The target is the proofreading thioesterase EntH from Citrobacter koseri: MIWKRHLTLDELNATSLNTMVAHLAIVYTRLGDDVLEAEMPVDARTHQPFGLLHGGASAALAETLGSMAGYLMTRDGQCVVGTELNATHHRAVSQGKVRGVCQPLHLGRQSQSWEIVIFDEQGRRCCTCRLGTAVMG

The starting design is an antibody Fv: VH: QVELVQSGAEVKKPGESLKISCKGSGYTFTSPYAGWVRQAPGKGLEWMGEINPNIGKTEYSPSFQGQVTISADKSISTAYLQWSSLKASDTAMYYCARRRGYELSYRYWGQGTLVTVSS VL: DIALTQPASVSGSPGQSITISCTGTSSDFGTILLVSWYQQHPGKAPKLMIYESRSRPSGVSNRFSGSKSGNTASLTISGLQAEDEADYYCSSVSSKKPRRVFGGGTKLTVL

This is the structural model for those sequences.
Amino acid sequence: MIWKRHLTLDELNATSLNTMVAHLAIVYTRLGDDVLEAEMPVDARTHQPFGLLHGGASAALAETLGSMAGYLMTRDGQCVVGTELNATHHRAVSQGKVRGVCQPLHLGRQSQSWEIVIFDEQGRRCCTCRLGTAVMG
Amino acid sequence: QVELVQSGAEVKKPGESLKISCKGSGYTFTSPYAGWVRQAPGKGLEWMGEINPNIGKTEYSPSFQGQVTISADKSISTAYLQWSSLKASDTAMYYCARRRGYELSYRYWGQGTLVTVSS
Amino acid sequence: DIALTQPASVSGSPGQSITISCTGTSSDFGTILLVSWYQQHPGKAPKLMIYESRSRPSGVSNRFSGSKSGNTASLTISGLQAEDEADYYCSSVSSKKPRRVFGGGTKLTVL
Repeated sequence: MIWKRHLTLDELNATSLNTMVAHLAIVYTRLGDDVLEAEMPVDARTHQPFGLLHGGASAALAETLGSMAGYLMTRDGQCVVGTELNATHHRAVSQGKVRGVCQPLHLGRQSQSWEIVIFDEQGRRCCTCRLGTAVMG
Repeated sequence: QVELVQSGAEVKKPGESLKISCKGSGYTFTSPYAGWVRQAPGKGLEWMGEINPNIGKTEYSPSFQGQVTISADKSISTAYLQWSSLKASDTAMYYCARRRGYELSYRYWGQGTLVTVSS
Repeated sequence: DIALTQPASVSGSPGQSITISCTGTSSDFGTILLVSWYQQHPGKAPKLMIYESRSRPSGVSNRFSGSKSGNTASLTISGLQAEDEADYYCSSVSSKKPRRVFGGGTKLTVL
């Protein structure tokens, strides 16, 4: 496993209470050796005005995954802050849920780069994201 | 270094109001949450609640909801704990503590403020 | 709200290992999570010894270790020293509510 901090899924999800992450109903579902995954519903909480998954909600899922993964790659006394987010939207989703898959692109001493790909329930790529983070501390 | 300095000891009578303070200094932008913890004489630690002064969001323990007010003044990096009407049972040591956003454990602690409420 | 049960006291001799338990006892609270351990010497503020159930802050001796299994967390102190004599408190966040709770505390005596 690449992670420097060792938390369970229940512990990851506990960090979301009383935040936007819980408001959007984002739930971490898997912490693998080099991957972090989460799900987000596609419903009134995440819809844009005519009933498709809001591109901003997809971006929020990506930011959430990349920031948490970034934190898990820090040591005691360190934290991360996001520096940039890029999102390319490929496919509309109108219902069900989406799954975000976050993996590292670059893990530097002072900066990190993460890829987050978002899939629909049929496994089709709906959004491709990159998050840059700065390591503080 | 992050440092928390609390206001001095207080001796009060039942029914009086009181507001005690906790001023933070040092590198605190990653440790925004300020919490309050009570310790009655000879007793254990009790979590009272915490505030994020950047957004004004406050969480209270059920035991203290409606019993105290937690507030903050971001411009002077200070958190407050306030009673409108003290009781003898409020006699205790009160600690302020701060945590980082992702870390739910209190890493930094003030020196404590002793509050004595007696007739 | 959750209750965290700790033994009232434990004792050990210098050089021994001791373990302090912290058990969640309320069905309303669910599973204990993100357990912290705090050391408090008489007249002093608490000091963070373990966070995230098992992590040590920089500057805390590796003689201190934390673990969690089910609804019980444990603080283990190896190579016990006189300076370890203090009160120890666990703290947890609930899986159901964004609130913290402290255990009742354990007085450690070094004989």

The site combines charged and nonpolar surface. The light chain meets target R5, H6 and L7, the acidic helix residues D10 and E11, and a loop bearing L17 and N18. The heavy chain covers target Y71, G77, C79 and M136, and both chains reach target D76. Numbering runs sequentially along each chain. Every structure here is modelled, and every verdict on binding is a prediction drawn from that model, not a measurement.

## Candidate 1: two prolines

Light-chain P57K + P98T is predicted to be harmless, and the starting design remains the incumbent. Light-chain position 57 only grazes target D76 with either side chain. Light-chain T98 keeps proline's contacts with target L17 and N18 and adds a hydrogen bond to N18. Heavy-chain E59 loses its own bond to that residue, so the changes may cancel.

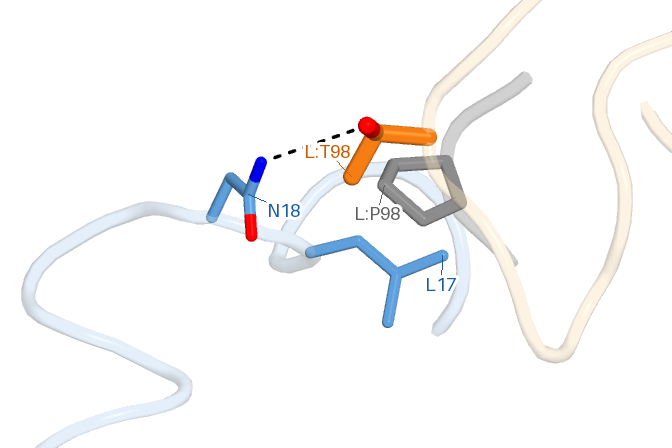
Light-chain P98T beside target L17 and N18, with the old side chain gray, the new one orange and target residues blue. Throughout, dashed lines are the polar contacts of just the one model drawn; the text counts only contacts that most of the models share.

## Candidate 2: branched side chains

Heavy-chain T30I + light-chain I32L is expected to bind about as well as the incumbent, which stays. Heavy-chain position 30 gives up its contact with target C79, but neighbouring F29 settles against target C79 and V81, perhaps compensating. Light-chain position 32 makes no lasting contact before or after.

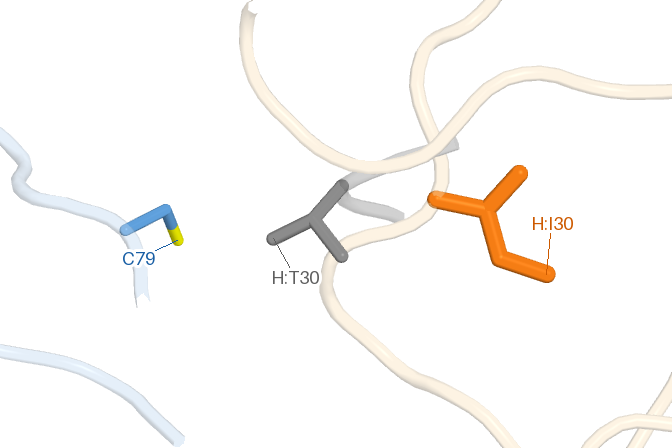
Heavy-chain T30I with target C79.

## Candidate 3: leucine to phenylalanine

Light-chain L34F is predicted to be slightly harmful and is dropped. Leucine touches only target E11, whereas phenylalanine spreads over L7, E11 and T15 and bonds to E11 through its backbone. Hydrogen bonds from light-chain Y51 to target R5 and from light-chain S53 to target E11 disappear, which may outweigh the broader packing and other new contacts.

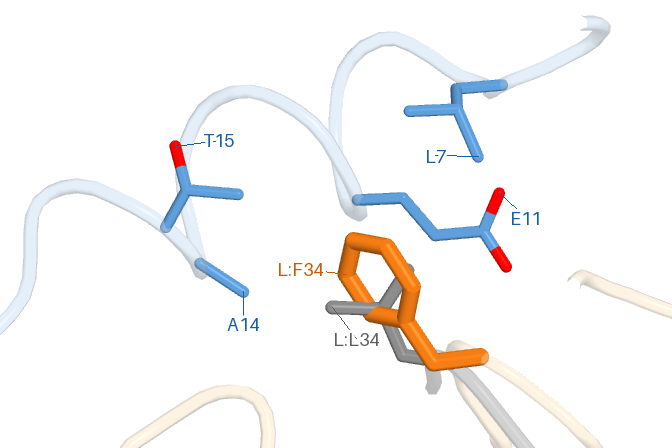
Light-chain L34F with target L7, E11, A14 and T15.

## Candidate 4: leucine to alanine

With light-chain L34A, predicted binding is essentially unchanged, and the incumbent stands. Alanine trades leucine's packing against target E11 for a backbone hydrogen bond to it, suggesting that bulk is dispensable here.

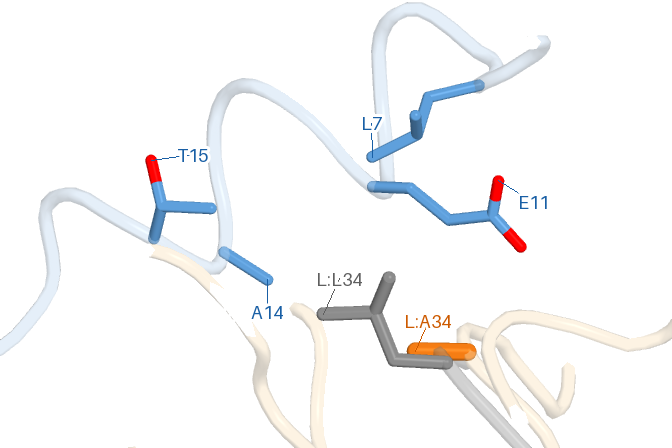
Light-chain L34A with target L7, E11, A14 and T15.

## Candidate 5: threonine to alanine

Heavy-chain T58A is predicted to be neutral and is not retained. Neither side chain engages the target steadily, which probably explains the indifference.

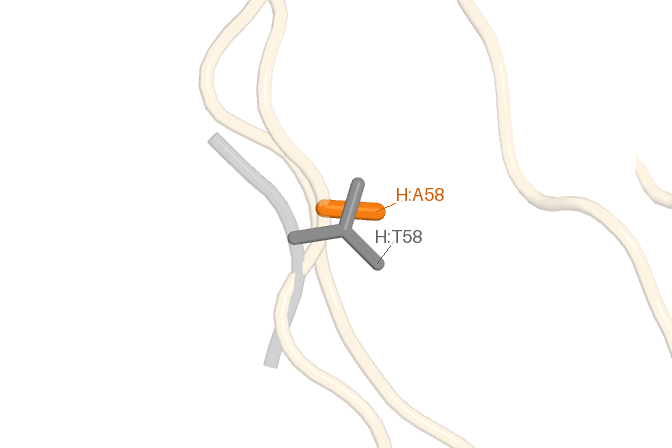
Heavy-chain T58A, with no target residue near enough to draw.

## Candidate 6: polar exchanges

Heavy-chain R100H + light-chain S53N is expected to be neither a stronger nor a weaker binder, so the incumbent holds. Histidine, like arginine, rests on target G77 and bonds to its backbone, while asparagine preserves serine's hydrogen bond to target E11. Each replacement appears to do its predecessor's job.

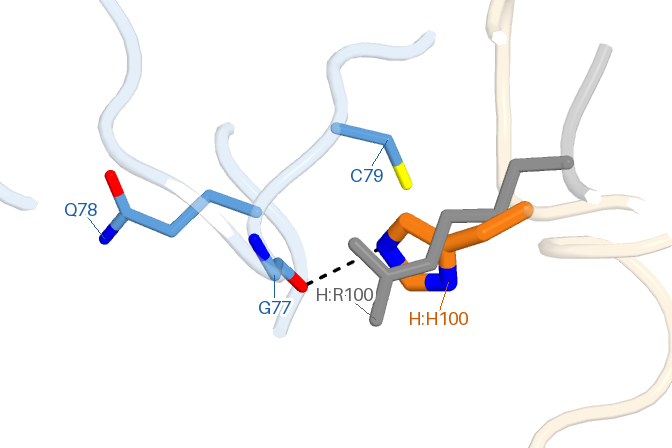
Heavy-chain R100H with target G77, Q78 and C79.

## Candidate 7: two phenylalanines

Heavy-chain R100F + light-chain L34F is expected to be a stronger binder and becomes the incumbent. Heavy-chain F100 gives up the hydrogen bond to the target G77 backbone but lies against both G77 and Q78. Glycine leaves the backbone exposed, offering a surface that may suit a flat ring. Light-chain F34 again covers target L7, E11 and T15, and light-chain K68 gains a salt bridge to target E11.

Because light-chain L34F alone is predicted to be slightly harmful, the gain probably depends on heavy-chain R100F. Whether it also needs the light-chain ring is not settled by this comparison.

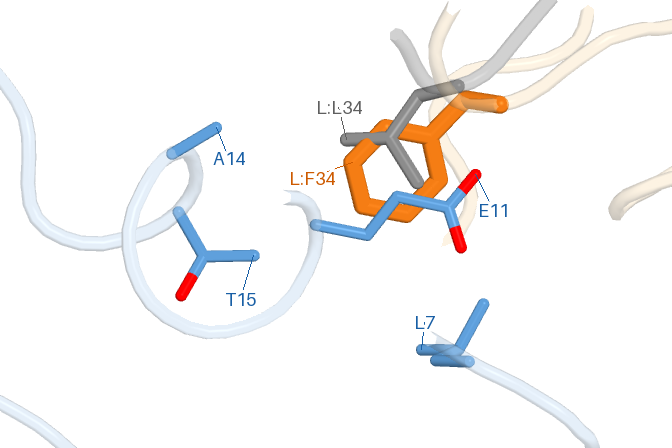
Light-chain L34F in this pairing, with target L7, E11, A14 and T15.

## Candidate 8: adjacent CDR-L1 positions

Light-chain L33I + F34A is predicted to be harmless but does not displace the incumbent. Isoleucine keeps leucine's contacts with target D10 and E11, while alanine holds E11 and releases L7 and T15. Two light-chain salt bridges vanish as the heavy chain gains contacts with target C79 and N18. The ring at light-chain position 34 thus seems optional.

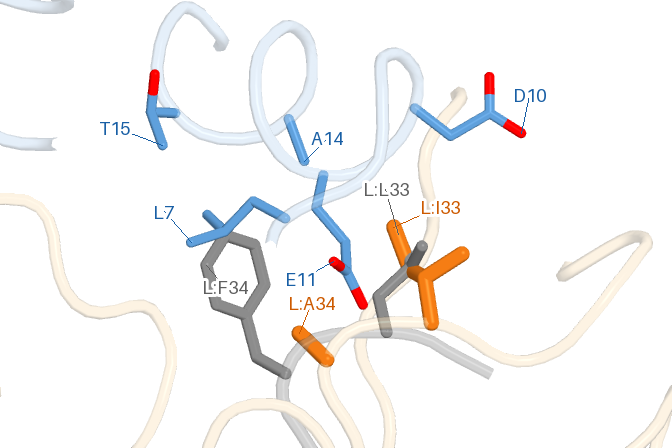
Light-chain L33I + F34A with target L7, D10, E11, A14 and T15.

## Candidate 9: proline in, proline out

Light-chain F34P + P98Y is expected to be a far weaker binder and is discarded. The original residues touch target L7, E11, T15 and L17, but the variant cannot be placed reliably, so no new contacts explain the result. Proline restricts the backbone and lacks an amide hydrogen, which could disrupt the bond to target E11. Tyrosine could equally be too bulky near target L17.

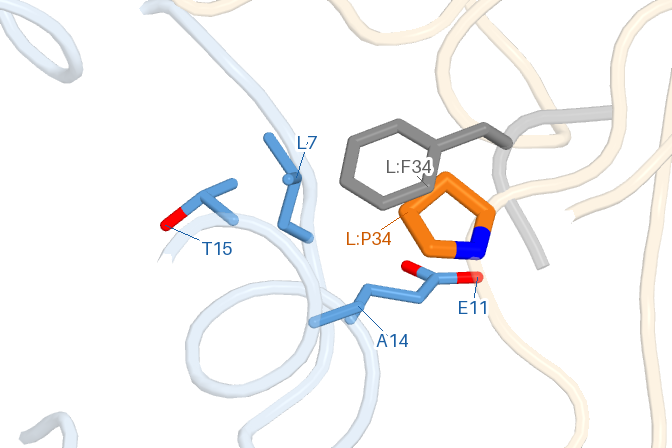
Light-chain F34P with target L7, E11, A14 and T15.

## Candidate 10: two basic residues

Little change in binding is predicted for heavy-chain K57N + light-chain R54L, and neither is kept. Asparagine loses only a glancing contact with target N18. Leucine still leans on target H6 without arginine's hydrogen bond, suggesting that this bond contributes little.

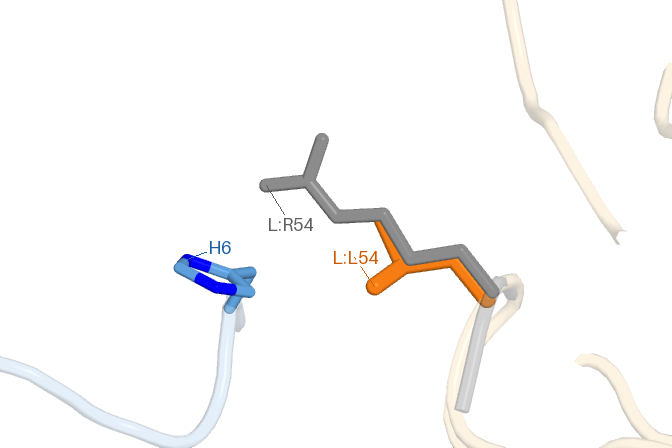
Light-chain R54L with target H6.

## Candidate 11: two lysines

Heavy-chain K57Y + light-chain K97E is predicted to be harmful, leaving the incumbent in place. Tyrosine brushes target N18 as lysine does, and glutamate loses a faint contact with target L17. These local changes explain little. The salt bridge from light-chain K68 to target E11 also disappears, and a more negative binder may suit the acidic helix poorly, but neither substitution can be singled out.

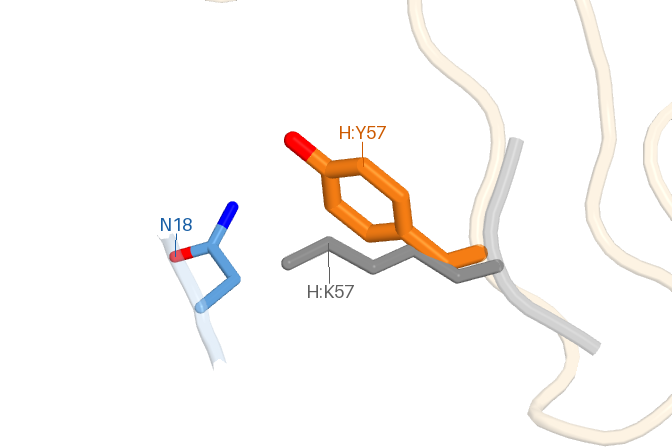
Heavy-chain K57Y with target N18.

## Candidate 12: an arginine and a leucine

A much weaker binder is expected from heavy-chain R107Y + light-chain L33A, which is set aside. No trustworthy bound arrangement emerges. Tyrosine cannot reproduce arginine's salt bridge to target D76, and alanine offers less surface than leucine to target D10 and E11. Either loss, or both, could be responsible.

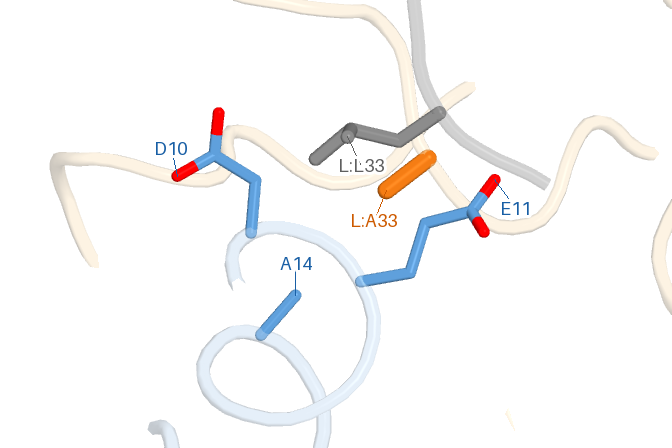
Light-chain L33A with target D10, E11 and A14.

## Candidate 13: a tyrosine and a leucine

Heavy-chain Y102L + light-chain L33H is predicted to be severely harmful and is rejected. In the incumbent, heavy-chain Y102 lies against target Y71 and bonds to the backbone of target V80. Leucine has neither its ring nor its hydroxyl, and histidine may fit poorly where light-chain L33 meets target D10 and E11. The modelled complex is too uncertain to confirm either explanation.

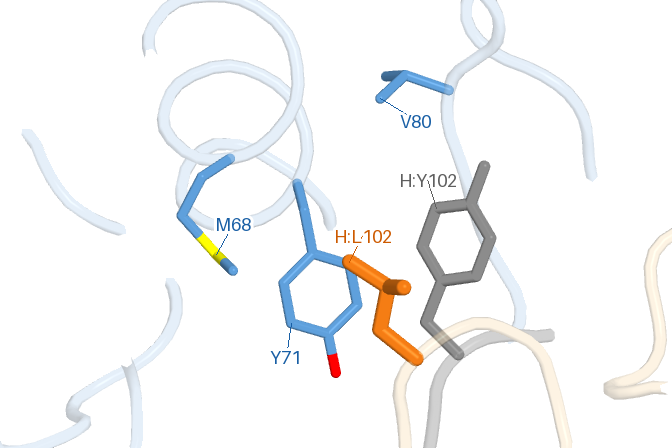
Heavy-chain Y102L with target M68, Y71 and V80.

## Candidate 14: threonine to lysine

Light-chain T31K is predicted to be helpful and joins the incumbent. Threonine scarcely reaches target D10, whereas the longer, positively charged lysine forms a salt bridge with it. This single substitution earns the credit, and charge pairing is the likely reason, even though light-chain P98 loses its contact with target L17.

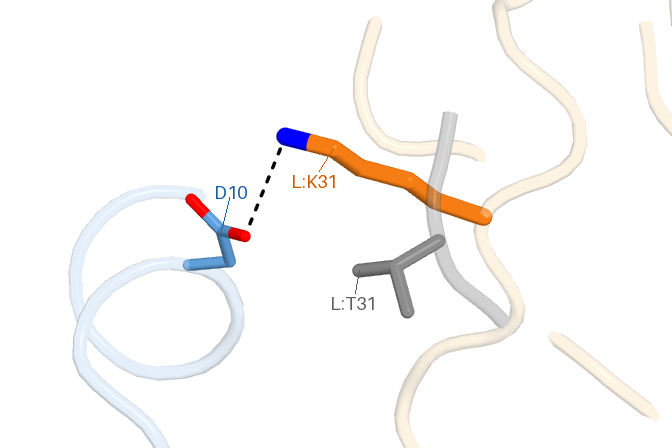
Light-chain T31K with target D10.

## Candidate 15: an isoleucine and a serine

Light-chain I32L + S94A is expected to be a slightly stronger binder, and both substitutions are carried forward. Leucine gains a marginal contact with target E11, while alanine loses serine's marginal contact with target L17. These contacts do not account for the small gain.

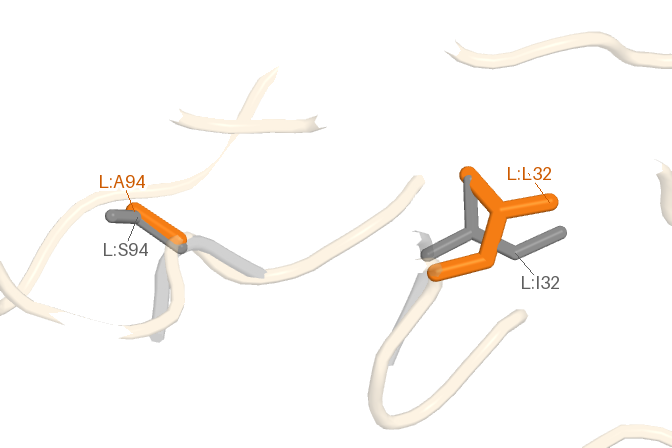
Light-chain I32L + S94A, with no target residue near enough to draw.

## The resulting design

Candidate 15 is the best overall: VH: QVELVQSGAEVKKPGESLKISCKGSGYTFTSPYAGWVRQAPGKGLEWMGEINPNIGKTEYSPSFQGQVTISADKSISTAYLQWSSLKASDTAMYYCARRFGYELSYRYWGQGTLVTVSS VL: DIALTQPASVSGSPGQSITISCTGTSSDFGKLLFVSWYQQHPGKAPKLMIYESRSRPSGVSNRFSGSKSGNTASLTISGLQAEDEADYYCSSVASKKPRRVFGGGTKLTVL

It carries heavy-chain R100F and light-chain T31K + I32L + L34F + S94A. It is expected to be a far stronger binder than the starting design, although confidence in its modelled interface is only moderate.

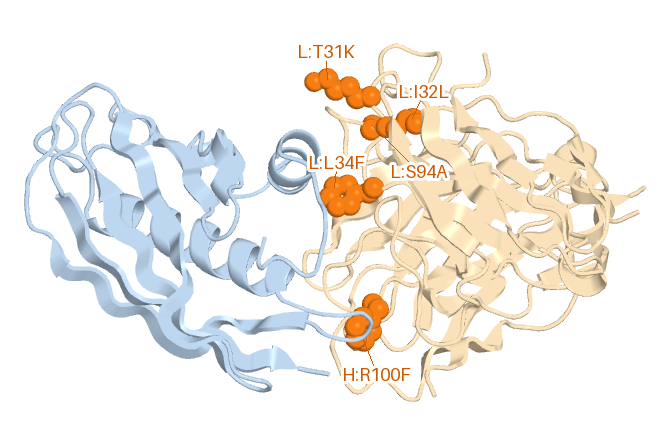
The final complex, with the target pale blue, the binder pale orange and side chains that differ from the start as orange spheres.

## What the predictions favor

The predictions favor aromatic side chains in CDR-H3: heavy-chain F100 against target G77 and Q78, and heavy-chain Y102 against target Y71 and the V80 backbone. They also favor positive charges facing the target's acids, most clearly light-chain K31 opposite D10. The final model likewise pairs light-chain K68 with target E11 and heavy-chain R107 with target D76, while heavy-chain E103 and light-chain E52 answer target R5.

Against the acidic helix, light-chain position 33 appears suited to leucine or isoleucine, whereas position 34 accepts alanine, leucine or phenylalanine, with no evident reward for bulk alone.

The warnings all come from paired substitutions, so individual blame is uncertain. The predictions argue against combining proline at light-chain 34 with tyrosine at 98, and against heavy-chain K57Y + light-chain K97E. They also weigh heavily against replacing heavy-chain Y102 or R107 while making light-chain position 33 polar or small.